The starting design is a 70-residue minibinder that lays two helices against the protein component of ribonuclease P from the Bacteroidota/Chlorobiota group. All structures and effects on binding described here come from computational prediction, with none measured in a laboratory.

Target sequence: MEKRFTFGKHERLHSKFLIDQLFREGESFFKFPFKVLYLNVENAELKTNSVLVSVSKRNFKNATDRNKIKRLIREAYRLNKHLLVPLENTTKPYWNVAFVYTAKSILSFKEIERKIILILQSIKKQDEVSTF

Starting design: DEEDVEEELREFLEFFRRKMENFKEMFEELKENGGDEEEVEKLADRMEMFEDLGEEYMEELREEIRRERQ

On the binder's first helix, Phe12 and Phe15 cover a target patch made of Lys16, Ile19 and Asp20, while Lys19 pairs with that aspartate. The second helix gathers Met49, Phe50 and Leu53 around the target's Phe23, and its acidic side chains meet the target's Lys35, Arg58, Lys70 and Arg74.

The first mutant has leucine in place of Phe50, which rests on the target's Ile19 and Phe23, and arginine in place of Glu64, which has no lasting contact. With these mutations, predicted binding comes out about equal to that of the starting design. Leu50 keeps Phe23 but gives up Ile19, and Arg64 lands near the target's similarly charged Arg12. Neither mutation is kept.

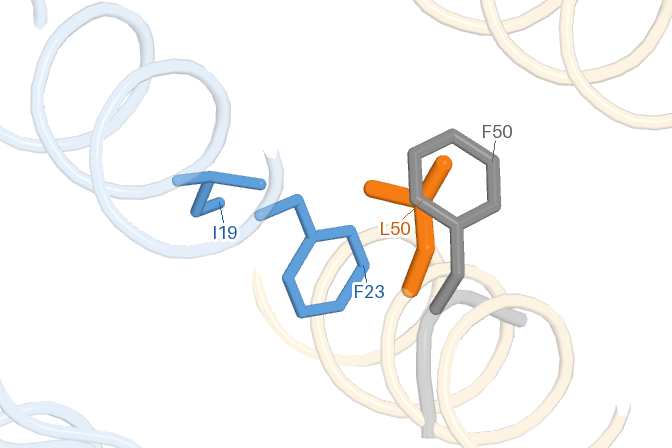
Leucine in place of Phe50 beside the target's Ile19 and Phe23, with the old side chain gray, the new one orange and target residues blue. Dashes in these pictures mark polar contacts in a single prediction; some don't hold up in repeat predictions, and the text doesn't count them.

Next come isoleucine in place of Met49 and asparagine in place of Leu53. The methionine touches the target's Phe23, Lys35 and Leu37, and the leucine its Phe23, Leu52, Ala98 and Val100. With both mutations, this binder is predicted to grip the target worse. It cannot be placed reliably, so its contacts are unknown. Burying a polar amide in a greasy patch is plausibly costly, but either mutation could be responsible.

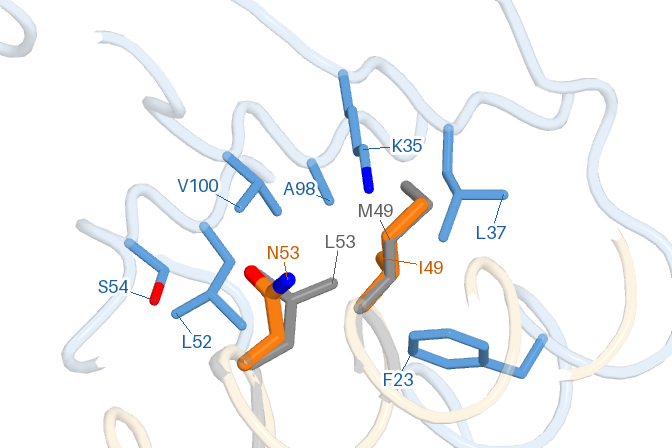
Isoleucine in place of Met49 and asparagine in place of Leu53, laid onto the earlier pose near the target's Phe23, Leu37 and Val100.

Isoleucine in place of Glu8, which has no regular partner, is now paired with leucine in place of Phe50, the ring on the target's Ile19 and Phe23. The result is modelled to be about as tight a binder as the starting design. Ile8 reaches the target's Leu13, while Leu50 again loses Ile19. These changes may cancel, or both may matter little.

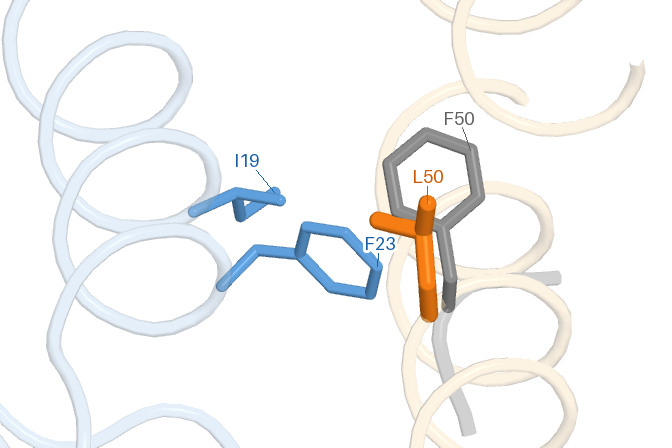
Leucine in place of Phe50, with the target's Ile19 and Phe23.

Another mutant puts arginine in place of Lys19 and glutamate in place of Asp45, residues that form salt bridges with the target's Asp20 and Lys35 respectively. Against the target, this makes for an essentially unchanged binder in the prediction. Arg19 keeps its bridge but nears the target's positive Arg24, Glu45 only grazes Lys35, and the binder's Leu53 picks up the target's Ileu19. Longer side chains of the same charge seem to offer no net gain.

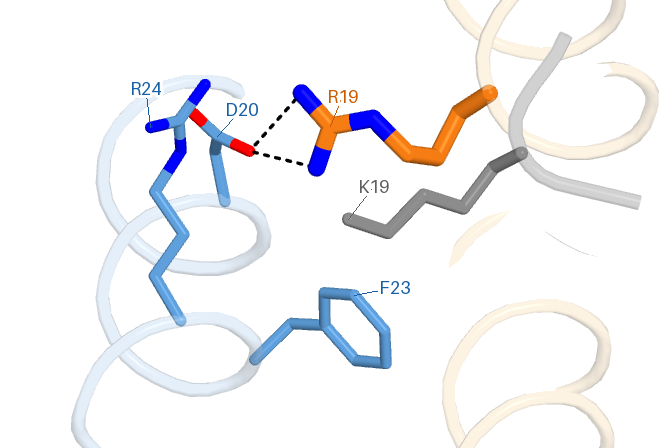
Arginine in place of Lys19, near the target's Asp20, Phe23 and Arg24.

Tryptophan in place of Phe50 alters the ring on the target's Ile19 and Phe23, and comes with aspartate in place of Glu56, which touches the target's Ser54 and pairs with its Lys70. Predicted binding under these mutations is preserved. Both new residues keep the old partners, probably because the chemistry is similar, and the binder's Glu8 gains a bridge to the target's Arg12. The starting design remains the best so far.

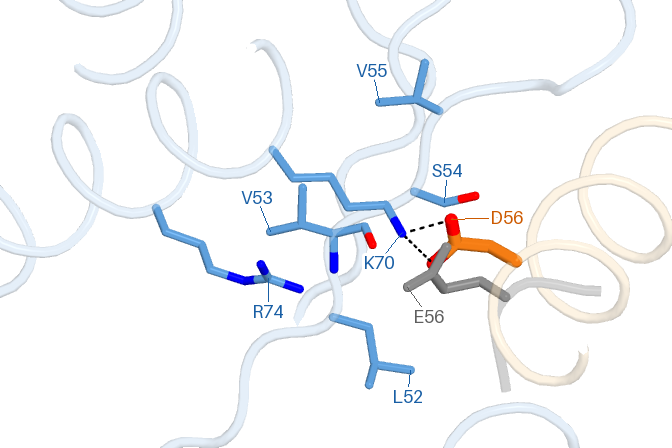
Aspartate in place of Glu56, near the target's Ser54, Lys70 and Arg74.

Serine in place of Glu56 changes that same neighbor of the target's Ser54 and Lys70. With this mutation, computed binding comes out stronger than for the best design so far. The serine sits against Ser54 and hydrogen-bonds to Lys70, which also gains a salt bridge from the binder's Glu60. The binder's Arg46 and Leu53 add contacts with the target's Ser28 and Ser54 respectively. A small neutral residue may let the helix settle against the target's strand, and the serine is carried forward.

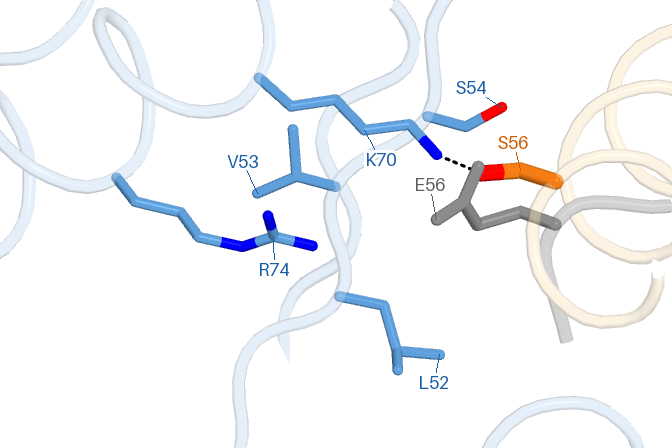
Serine in place of Glu56, near the target's Ser54, Lys70 and Arg74.

The next mutation is valine in place of Leu53, which now lies against the target's Phe23, Ser54, Ala98 and Val100. With valine, this binder is expected to grip the target better. Val53 touches the target's Ile19 and Phe23, while the binder's Arg46 stops leaning on that phenylalanine. The contacts alone do not explain the gain, though a shorter hydrophobic side chain may seat more easily. Valine stays.

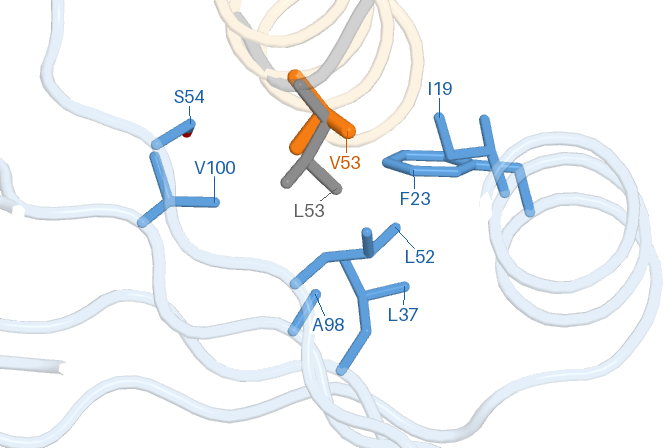
Valine in place of Leu53, among the target's Ile19, Phe23, Ser54, Ala98 and Val100.

Glutamine in place of Glu63, a hydrogen-bond partner of the target's Asn67, is evaluated next. The mutant is predicted to bind about as tightly as the best design so far. Gln63 merely brushes Asn67, and the binder's Arg46 returns to the target's Phe23. The hydrogen bond appears to be worth little.

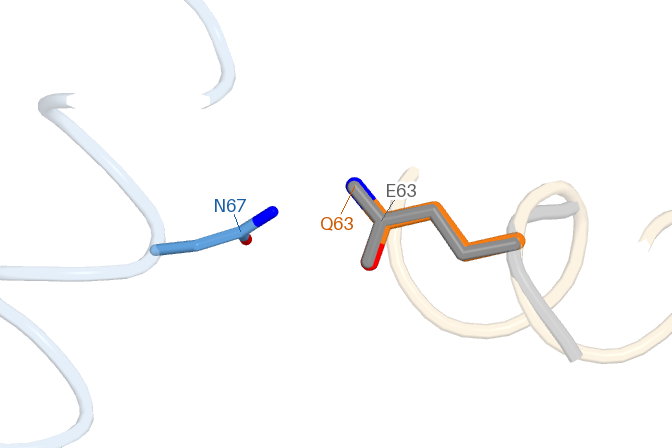
Glutamine in place of Glu63, beside the target's Asn67.

Isoleucine in place of Phe50 revisits the contact with the target's Ile19 and Phe23. It makes for a worse binder in the prediction. Ile50 keeps only Phe23, and the binder's Met49 loses its hold on that ring. Leucine also lost Ile19 without an evident penalty, so isoleucine's branching next to the backbone may be the difficulty here.

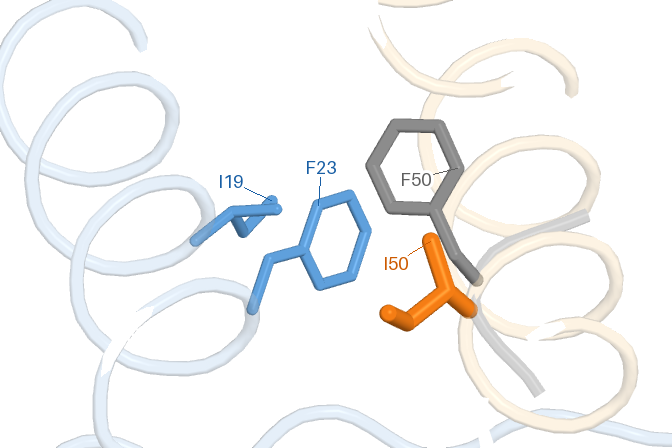
Isoleucine in place of Phe50, with the target's Ile19 and Phe23.

Alanine in place of Glu63 shortens the side chain that hydrogen-bonds to the target's Asn67. Modelled binding under this mutation is preserved. Ala63 makes no persistent contact, again suggesting that the bond is dispensable. The design keeps its glutamate.

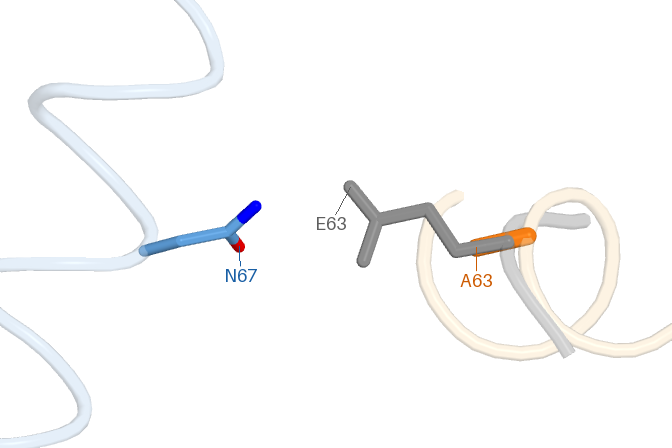
Alanine in place of Glu63, beside the target's Asn67.

On the first helix, valine in place of Glu8, currently against the target's Arg12, comes with lysine in place of Leu13, which has no stable target contact. With the pair, predicted binding comes out stronger than for the best design so far. Val8 still touches Arg12, and Lys13 finds no partner. The binder's Glu11 and Phe12 now close around that arginine, Glu11 with a salt bridge, while its Phe12 and Phe50 leave the target's Ile19 and its Met49 leaves the target's Phe23. Engaging Arg12 may outweigh those losses. Neither mutation can be credited alone, and both are carried forward.

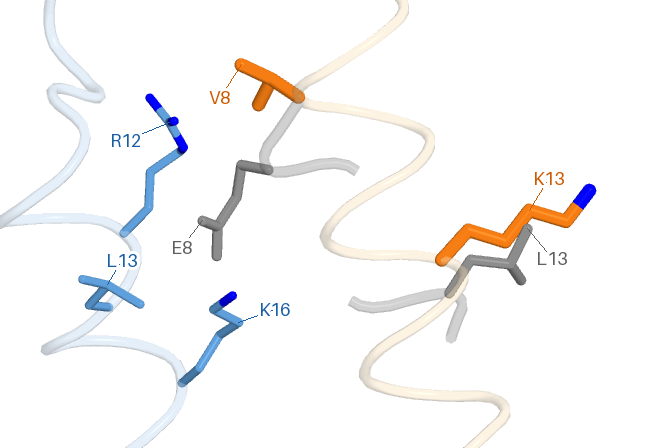
Valine in place of Glu8 and lysine in place of Leu13, with the target's Arg12, Leu13 and Lys16.

Methionine in place of Lys19 changes a residue that lies against the target's Asp20 and pairs with its charge. With methionine, this binder is predicted to grip the target far worse. Met19 hardly reaches Asp20, and the pose shifts: the binder's Val8 and Glu11 leave the target's Arg12, and the older contacts with the target's Ile19 and Phe23 return. The salt bridge may help steady the first helix, though that need not make it indispensable.

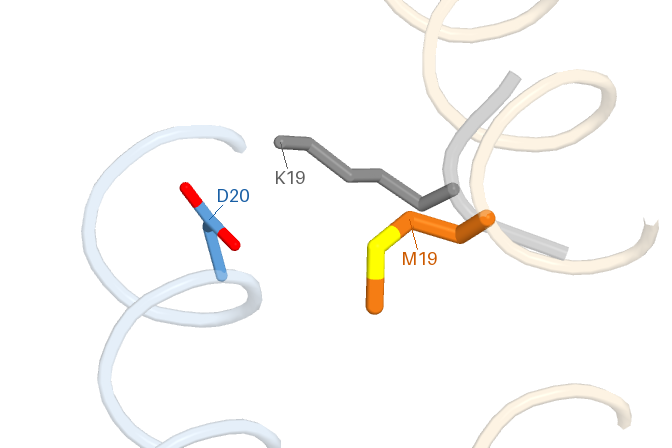
Methionine in place of Lys19, beside the target's Asp20.

Glutamine in place of Glu63 is evaluated again, now that the glutamate only skims the target's Asn67. The result is computed to be a looser binder than the best design so far. Gln63 skims Asn67 too, but the binder shifts, regaining the older hydrophobic contacts and losing the bridges from its Glu11 to the target's Arg12 and Lys16. Nothing local explains that movement.

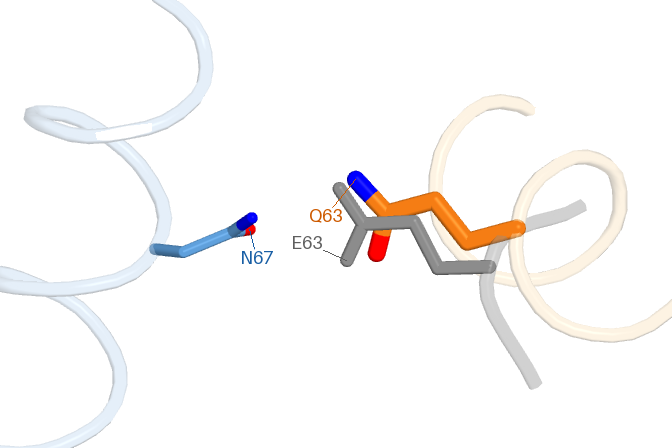
Glutamine in place of Glu63, with the target's Asn67.

Glutamine in place of Arg62 alters a position with no consistent target contact. Against the target, it makes for a worse predicted binder. Gln62 has no partner either, yet the binder's Glu11 again loses both bridges as the older hydrophobic contacts return. Any effect is presumably indirect.

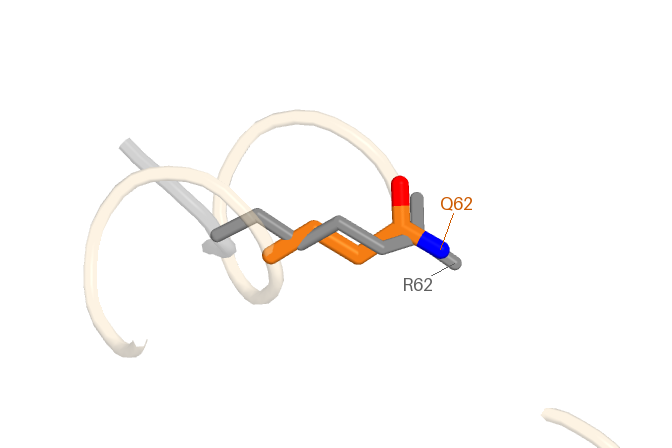
Glutamine in place of Arg62, with no target residue near enough to draw.

The next mutant combines aspartate in place of Asn22, which does not engage the target, with glutamine in place of Glu63, at the fringe of the target's Asn67. Binding under these mutations is expected to be preserved. Asp22 stays unengaged and Gln63 remains marginal. The contacts do not reveal why the pair fares differently from glutamine alone, and it is not adopted.

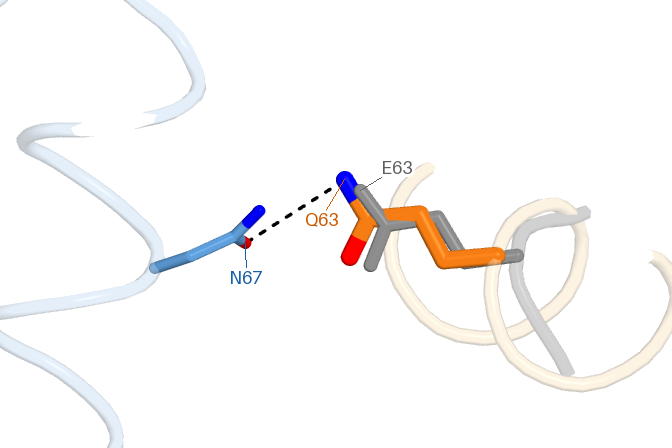
Glutamine in place of Glu63, near the target's Asn67.

Glutamate in place of Asp4, which lacks a target partner, accompanies methionine in place of Lys19, the partner of the target's Asp20. With both, modelled binding comes out about equal to the best design so far. Glu4 makes no lasting contact, Met19 lies against Asp20, and the binder's Ser56 loses a hydrogen bond to the backbone of the target's Val55. The salt bridge can apparently be spared when the hold on the target's Arg12 survives, although how Glu4 helps is unclear. Neither mutation is retained.

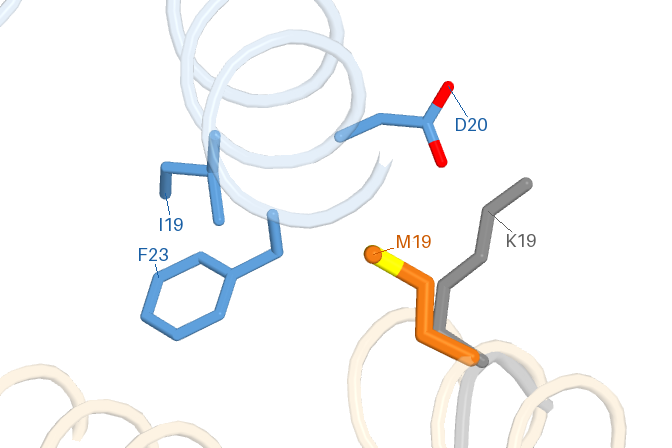
Methionine in place of Lys19, near the target's Ile19, Asp20 and Phe23.

Methionine in place of Lys19, opposite the target's Asp20, is then evaluated with serine in place of Asp52. That aspartate has a backbone hydrogen bond with the target's Ser54, touches its Ser56 and pairs with its Arg58. The mutant is predicted to be a far looser binder than the best design so far. Ser52 bonds only to Ser54, Met19 scarcely meets Asp20, and the binder's Glu11 bridges give way to the older hydrophobic contacts. Lost charge pairing is a likely cause, but methionine alone also fared far worse, so serine's share is unknown.

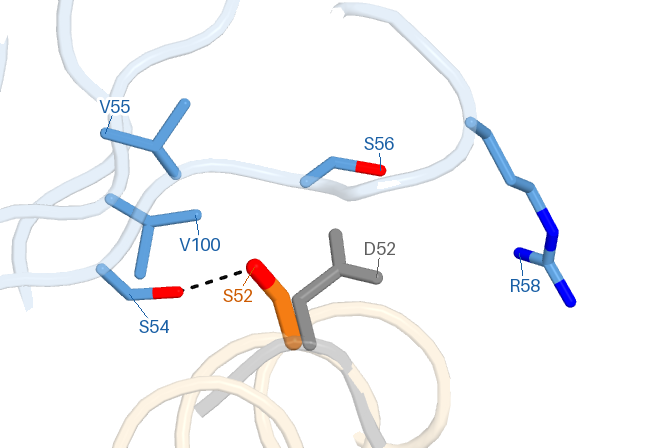
Serine in place of Asp52, near the target's Ser54, Ser56 and Arg58.

Arginine in place of Glu60 changes the residue bridging the target's Lys70 and Arg74. Predicted binding under this mutation is impaired. Arg60 finds the target's Phe7 and Glu11 but sits near the positive Arg74. The binder's own Glu11 loses its bridges, although its Val5, Phe12 and Met49 gain contacts. This basic patch probably prefers an acid.

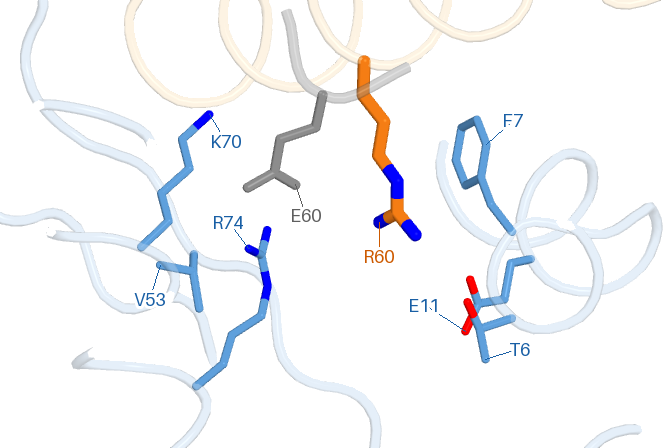
Arginine in place of Glu60, among the target's Phe7, Glu11, Lys70 and Arg74.

Lysine in place of Arg69 changes a residue near the binder's tail with no settled target contact. It makes for a practically unchanged binder in the prediction. Lys69 has no partner either, as might be expected of a conservative swap outside the interface, and the arginine stays.

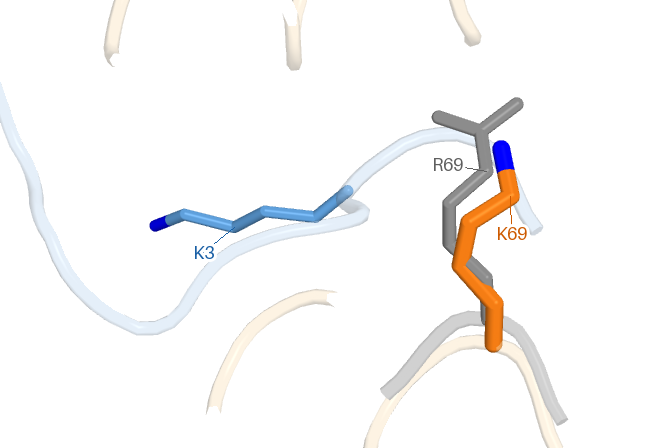
Lysine in place of Arg69, with the target's Lys3.

The best design overall has valine in place of Glu8, lysine in place of Leu13, valine in place of Leu53 and serine in place of Glu56. It is predicted to bind far better than the starting design, with a confidently modelled interface.

Final design: DEEDVEEVLREFKEFFRRKMENFKEMFEELKENGGDEEEVEKLADRMEMFEDVGESYMEELREEIRRERQ

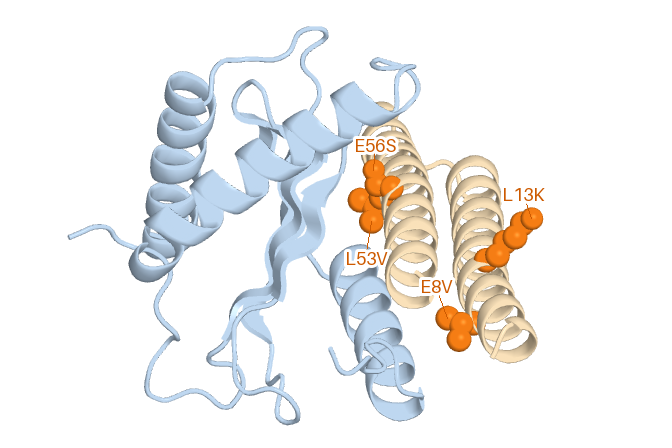
The whole final complex, with the target pale blue, the binder pale orange and the side chains that differ from the start as orange spheres.

For this target, the predictions favor a hydrophobic center bordered by complementary charges. On the binder's second helix, Met49, Phe50, Val53 and Tyr57 cover the target's Ile19, Phe23, Leu37 and Leu52. A compact valine suits position 53, and a small polar serine suits 56. Position 50 tolerates leucine or tryptophan in the combinations tried. Around this center, acids at 45, 48, 52, 59 and 60 meet the target's lysines and arginines.

On the first helix, the predictions favor Val8, Glu11 and Phe12 gathered around the target's Arg12, an arrangement that appears when Val8 and Lys13 arrive together, with a positive residue at 19 as the safer partner for the target's Asp20. They argue against isoleucine at 50, arginine at 60, and isoleucine at 49 combined with asparagine at 53. Even peripheral positions such as 62 and 63 call for care, because once the binder's Glu11 has paired with the target's Arg12, every mutant that loses the pairing is predicted to bind more weakly.